The target was a fluoroacetyl-CoA-specific thioesterase-like domain-containing protein from Proteiniclasticum, possibly represented here by a single domain. The site lay mainly across its β-strands and adjoining loops, where hydrophobic side chains sat among histidines and charged residues.

Target sequence: MTEKLIGLEKEFRRSVEEKDTAEMLGSGDLPVYGTPGLIAFMEYGAKECLAPYLSSEETTVGISMEMKHVRASLVGADVLLKVKITEASGKKVKFHLLAFEKEHLLGEAHHERVLVNRQKFMDKLHNS

Starting 65-residue minibinder: SNNMSKSTREIIYGNLSRAAPLISEEDKKELKKQADKILKEAKTAEEALSKFFELEGKALKKAAQ

Computed backbone of the complex, before any changes:
């Protein structure tokens, strides 16, 4: 990855759906935005943030997620995700992620992805 | 209120600590000064966090050059 990507920022928006709730995901008992659902949206944003800078043979895989989910949201809440690349060197990229509902912070994360060749990655797993 | 939520304060100061060893001492001192100002003046968590992380990002980008 090129160090020129450091500081790249993108935003993504998504509404909380019933399938994303803790009760539907099995991570909790209430019909509120599940922490795994927010993590999935965060990872989607990080992946899509990098996608335009990769060849068709490349992708990234997540290897860590350090996340704080600090506020609950109901189905129908509109979530704004802010993605920023904080480090980019070799095959590793690190992200800072913030999620908001209106002016309220929902969560914060530090996330790391690794650049891989799609076919080589899958071949290694199939031959392991 | 002029005071940010506990979570917002913890996130800003925690990320200042995370950034500190990666940037110059001068930029660390400036970032800390701005964090204190932002937490006192911002009206919302989104405003506070956006302002802080814009400044943090500039400091990190400068240090990587």

Helix 1 of the binder met target E66, V70, E108 and H110, while helix 3 and the preceding loop met target K82, K84, H96, L98, F100, E103 and L105. All structures and binding outcomes described here came from computation, not experiment. Each design was made from, and compared with, the best one so far, called the baseline.

## Design 1: T44H+A45I

Binder T44, in the loop, rested against target E103, while A45, at the start of helix 3, grazed target F100, E103 and L105. Replacing both was predicted to destabilize the complex greatly. No reliable binding geometry emerged. Crowding by the larger side chains was plausible, but neither could be blamed individually.

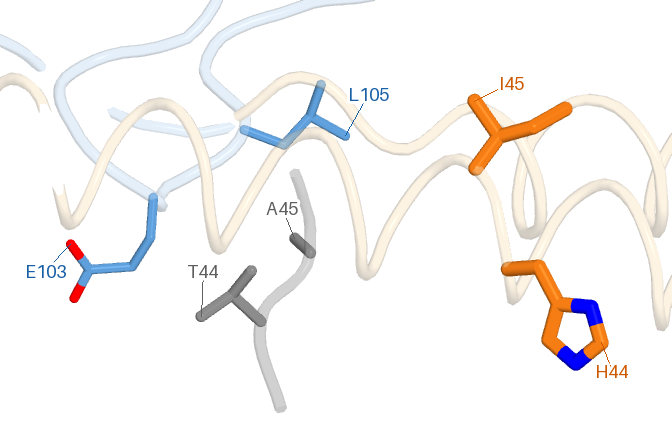
T44H+A45I overlaid on the baseline pose near target E103 and L105, with old side chains gray, new ones orange and target residues blue. Throughout, dashed lines are the polar contacts of just the one model drawn; the text counts only contacts that most of the models share.

## Design 2: L22S+E46F

Binder L22, in helix 1, brushed target E87. In helix 3, E46 formed a salt bridge with target K82, lay against F100 and E103, and shared a backbone hydrogen bond with E103. The pair came out behind in the prediction. The binder could not be placed with confidence, leaving the cause unresolved.

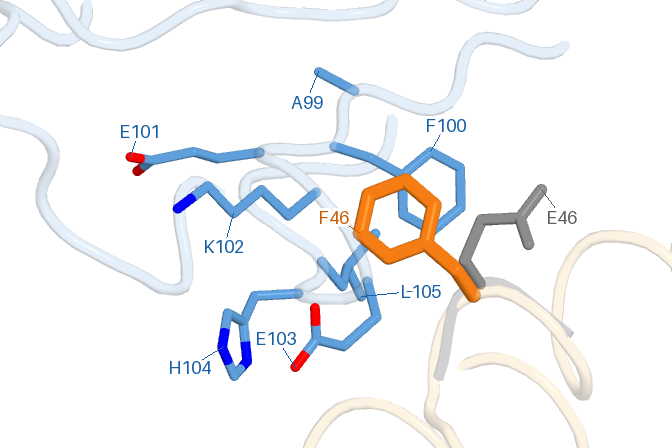
E46F overlaid on the baseline pose, beside target residues A99 to L105.

## Design 3: A45S

This substitution added a hydroxyl to binder A45, which only skimmed target F100, E103 and L105. It was predicted to stabilize the complex greatly and became the baseline. S45 made the same marginal contacts, but helix 1 changed its hold: N15 gained packing and a hydrogen bond with target H96, L22 settled against target E87, and S7 drew back from target V70. The benefit was probably indirect, perhaps a small shift in how the binder sat.

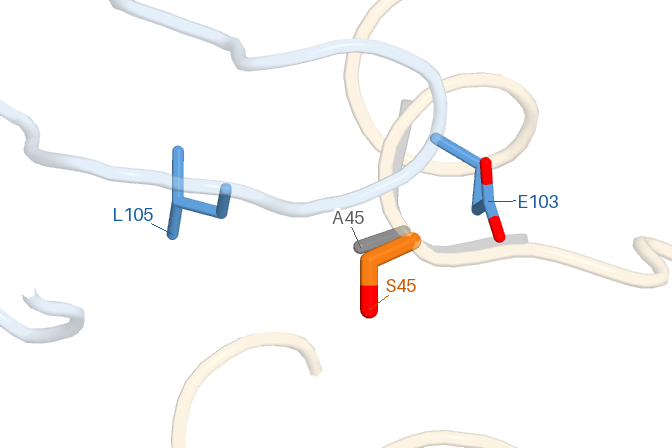
A45S beside target E103 and L105.

## Design 4: E56Y

In helix 3, binder E56 made a salt bridge with target K84 and a hydrogen bond to target H96. Tyrosine came out far behind in the prediction. The model found no dependable placement, suggesting that a bulky, neutral ring was a poor substitute for a carboxylate between these polar partners.

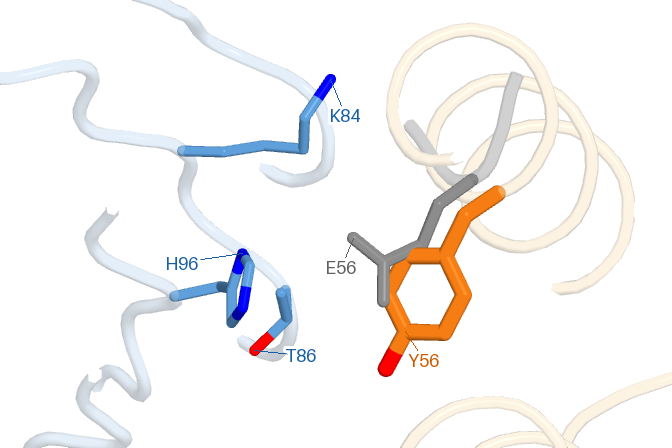
E56Y with target K84, T86 and H96.

## Design 5: G57Y

Binder G57, also in helix 3, lay just within reach of target G7 and K84. A large destabilization was predicted for tyrosine. Y57 packed against target I6, G7 and K84 and hydrogen-bonded to the I6 backbone, but binder N15 lost target H96, binder L22 lost target E87, and binder E54 approached the like-charged target E9. The ring apparently gained its contacts by displacing the rest of the binder.

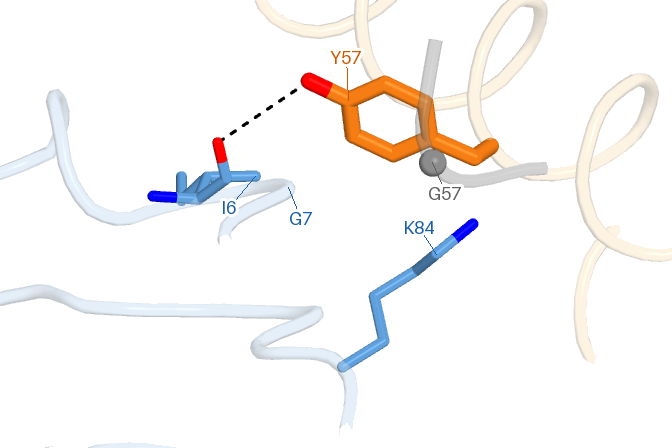
G57Y with target I6, G7 and K84.

## Design 6: E56Q

Glutamine kept the shape of binder E56, the partner of target K84 and H96, while removing its charge. The design fell behind in the prediction. Q56 retained the hydrogen bond to H96 but not the salt bridge, which suggested that negative charge was useful here.

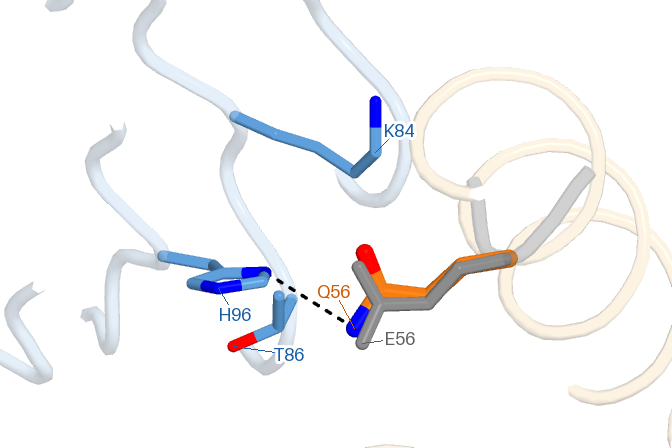
E56Q near target K84, T86 and H96.

## Design 7: L60I

Binder L60, late in helix 3, leaned on target T86. Its isomer was predicted to destabilize the complex strongly. I60 still touched T86, and binder S7 regained target V70, so the contacts did not explain the result. Branching nearer the backbone may have suited the helix or the local fit less well.

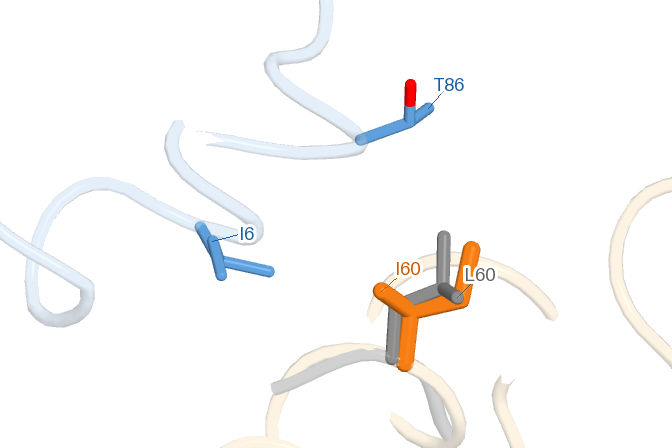
L60I with target I6 and T86.

## Design 8: F53M

From the middle of helix 3, binder F53 spread over target E9, K82, V83, K84, H96 and L98, with a backbone hydrogen bond to K84. Methionine came out about level in the prediction and was not adopted. M53 kept all those partners except E9 and V83, so a flexible hydrophobic chain seemed an adequate replacement. Binder A64 also lost target I6, and binder E56 lost its salt bridge, a sign that this bridge was not always essential.

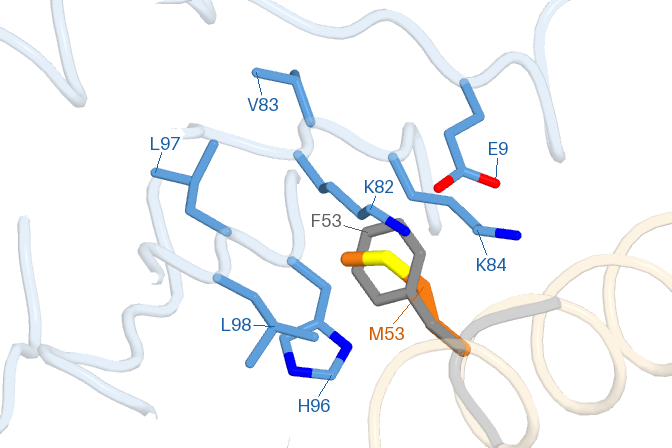
F53M among target E9, K82, V83, K84, H96 and L98.

## Design 9: E56L

Here a hydrophobic side chain replaced binder E56, which bridged target K84 and H96. The prediction put this design far behind. L56 found no lasting partner. Although binder L49 gained target L98, binder N15 and L22 lost target H96 and E87, respectively. A polar residue at position 56 may therefore have helped to seat both helices.

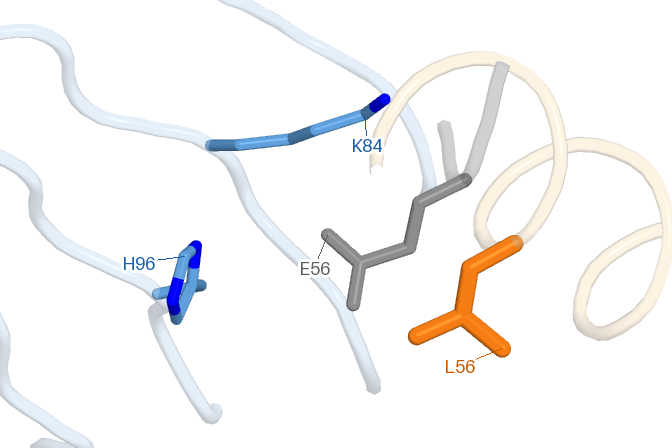
E56L beside target K84 and H96.

## Design 10: N15Y+L49F

Binder N15, in helix 1, hydrogen-bonded to target H96, E108 and H110, while L49, in helix 3, nestled against target F100 and L105. Together, the aromatic substitutions were predicted to destabilize the complex severely. No trustworthy arrangement was obtained. Disrupted hydrogen bonds, an overfilled hydrophobic patch or both could have been responsible.

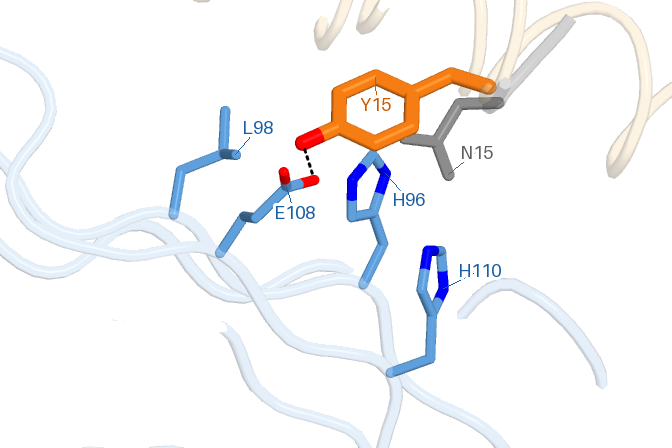
N15Y with target H96, L98, E108 and H110.

## Design 11: R18Y+E54Y

In helix 1, binder R18 formed a salt bridge with target E66 and both packed against and hydrogen-bonded to target H110. Binder E54, in helix 3, hardly reached target E9 and K84. The two tyrosines came out behind in the prediction. Y18 hydrogen-bonded to target T86 and E87 and lay against T86 and H110, while Y54 only grazed E9. Losing the salt bridge was a likely cost, though the two substitutions were not separated.

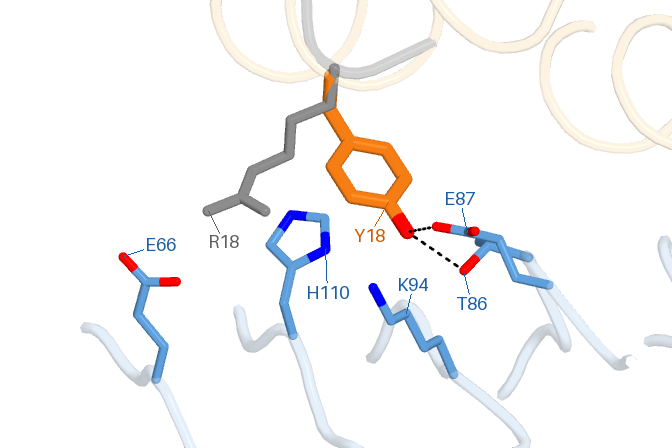
R18Y among target E66, T86, E87, K94 and H110.

## Design 12: R18E

This substitution reversed the charge of binder R18, the partner of target E66 and H110. It was predicted to destabilize the complex greatly. E18 kept only a glancing contact with H110, and binder N15 lost its hydrogen bond to target H96. Together with the previous design, this pointed to a preference for positive charge opposite E66.

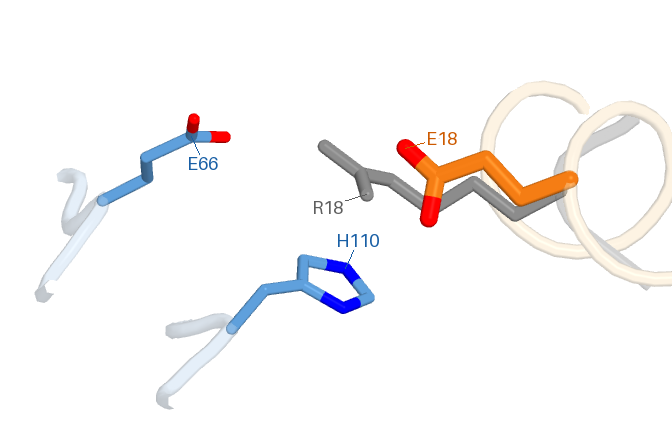
R18E with target E66 and H110.

## Design 13: L60N

Binder L60, which rested on target T86, was exchanged for a smaller, polar residue. Asparagine finished far behind in the prediction. N60 made no persistent contact, binder N15 lost its hydrogen bond to target H96, L22 left target E87, and S7 returned to target V70. Since isoleucine had also fared poorly, leucine's shape probably mattered as well as its hydrophobicity.

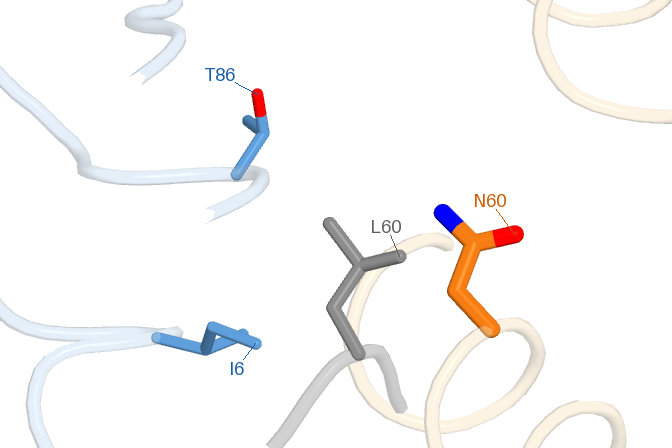
L60N near target I6 and T86.

## Design 14: S7I+E46R

Binder S7, in helix 1, lightly touched target V70, while E46 held its salt bridge to target K82 and its contacts with F100 and E103. The combination was predicted to stabilize the complex, and both substitutions joined A45S in the baseline.

I7 merely brushed target L105. R46 gave up the salt bridge and approached the like-charged target R13, but kept the F100 and E103 contacts and added a hydrogen bond to the target K102 backbone. Binder T44 also gained a hydrogen bond to E103. Removing a negative charge beside E103 may have helped, although this design alone could not apportion the credit.

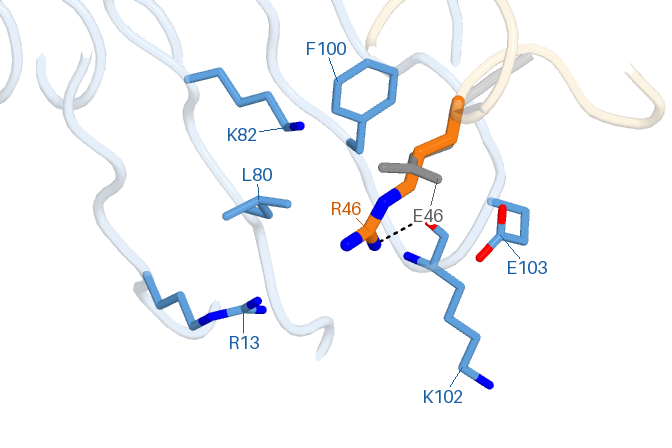
E46R among target R13, K82, F100, K102 and E103.

## Design 15: S50T

Binder S50, in helix 3, hydrogen-bonded to target K82. Threonine came out ahead in the prediction and was carried into the baseline. T50 packed against K82 instead of hydrogen-bonding to it, plausibly because the added methyl group suited the hydrocarbon portion of the lysine.

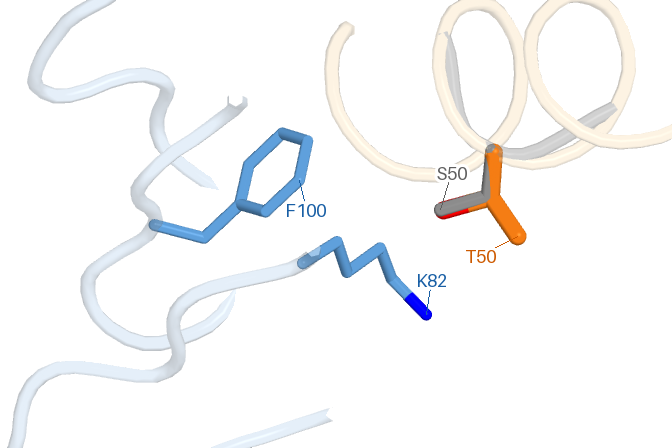
S50T beside target K82 and F100.

## Design 16: R46E

This reversion removed binder R46, which contacted target F100, K102 and E103 and lay near R13. Restoring glutamate was predicted to destabilize the complex. E46 kept F100 and E103 but lost the K102 hydrogen bond and did not recover its salt bridge to target K82. Binder T50 gained a hydrogen bond to K82, while T44 lost its own to E103. An acid appeared unfavorable so close to target E103.

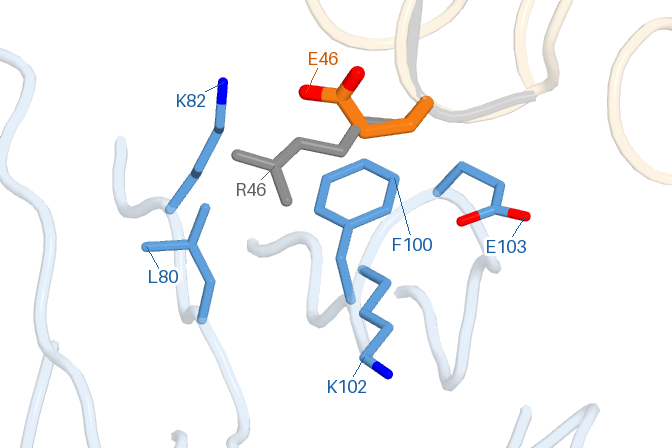
R46E with target K82, F100, K102 and E103.

## Design 17: R46A

Alanine cut back binder R46, the neighbor of target F100, K102 and E103, to a methyl group. The prediction was essentially unchanged, and the baseline kept arginine. A46 preserved the packing and the backbone hydrogen bond with E103, whereas the hydrogen bonds to K102 and from binder T44 to E103 disappeared. Those two bonds thus seemed dispensable, and arginine's advantage over glutamate probably lay in the absence of negative charge.

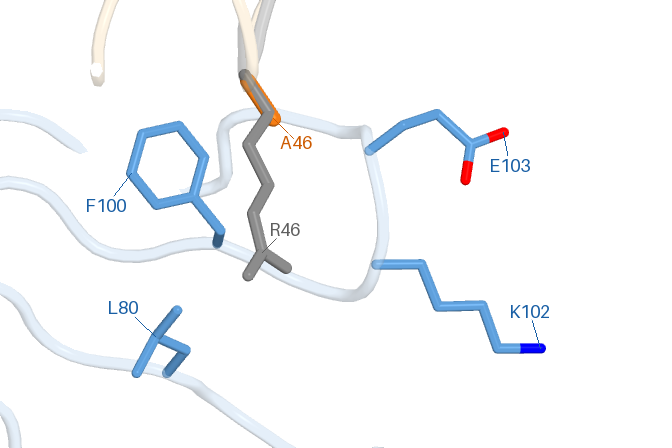
R46A with target L80, F100, K102 and E103.

## Design 18: E56L

Leucine again replaced binder E56, the partner of target K84 and H96, now in the updated baseline. It came out behind in the prediction, by a smaller margin than before. L56 had no stable contact, and packing was lost between binder N15, T50 and F53 and target H96, K82 and E9, respectively. A new salt bridge from binder R46 to target E103 apparently could not make up for the missing polar anchor.

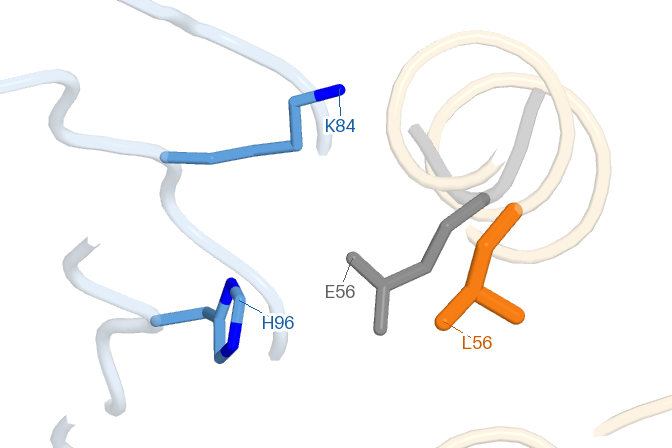
E56L near target K84 and H96.

## Design 19: T50W

Binder T50, which sat against target K82, was enlarged to tryptophan. The substitution was predicted to destabilize the complex. W50 reached target L80 as well as K82, and binder R46 moved away from target R13 to form a salt bridge with E103. However, target E103 lost its backbone hydrogen bond with R46 and its packing with binder T44, suggesting that the large ring pried the binder away from this target loop.

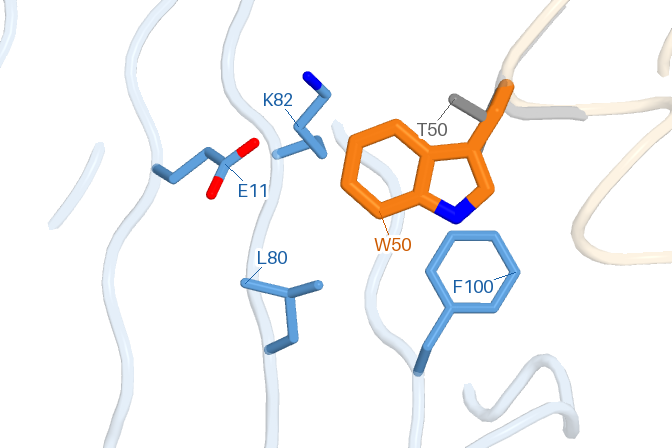
T50W among target E11, L80, K82 and F100.

## The final design and the target's preferences

The best design overall was design 15, which carried S7I+A45S+E46R+S50T. It came out far ahead of the starting design in the prediction, with a confidently modelled interface in which binder I7 packed against target V70.

Final sequence: SNNMSKITREIIYGNLSRAAPLISEEDKKELKKQADKILKEAKTSREALTKFFELEGKALKKAAQ

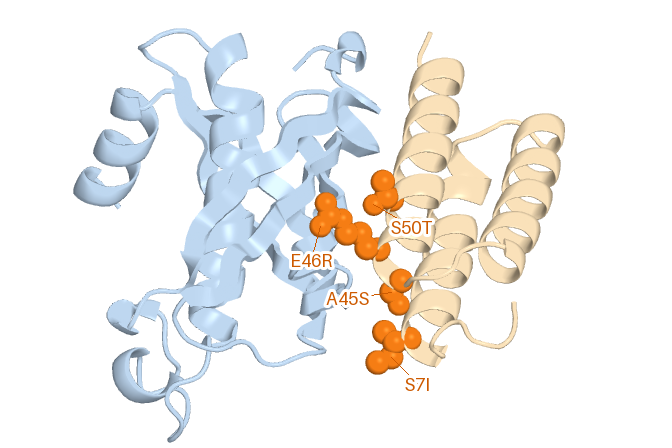
The final complex, with the target pale blue, the binder pale orange and the side chains changed by S7I+A45S+E46R+S50T as orange spheres.

On binder helix 1, the predictions favored a polar set of contacts: arginine at position 18 facing target E66 and H110, and asparagine at 15 among target H96, E108 and H110, although the latter was changed only as part of a pair. On helix 3, they favored retaining leucine at 49 against target F100 and L105 (likewise changed only in a pair), phenylalanine or methionine at 53 over target H96 and L98, glutamate at 56 beside target K84 and H96, and leucine specifically at 60 against target T86. Near the start of that helix, they preferred serine at 45, arginine or alanine at 46 with the backbone bonded to target E103, and threonine at 50 against target K82.

The predictions argued against glutamate at binder positions 18 and 46, neutral replacements at 56, and large aromatic rings at 50 and 57. Those rings made new contacts while disturbing existing ones, and the predictions favored side chains that let both helices stay seated together.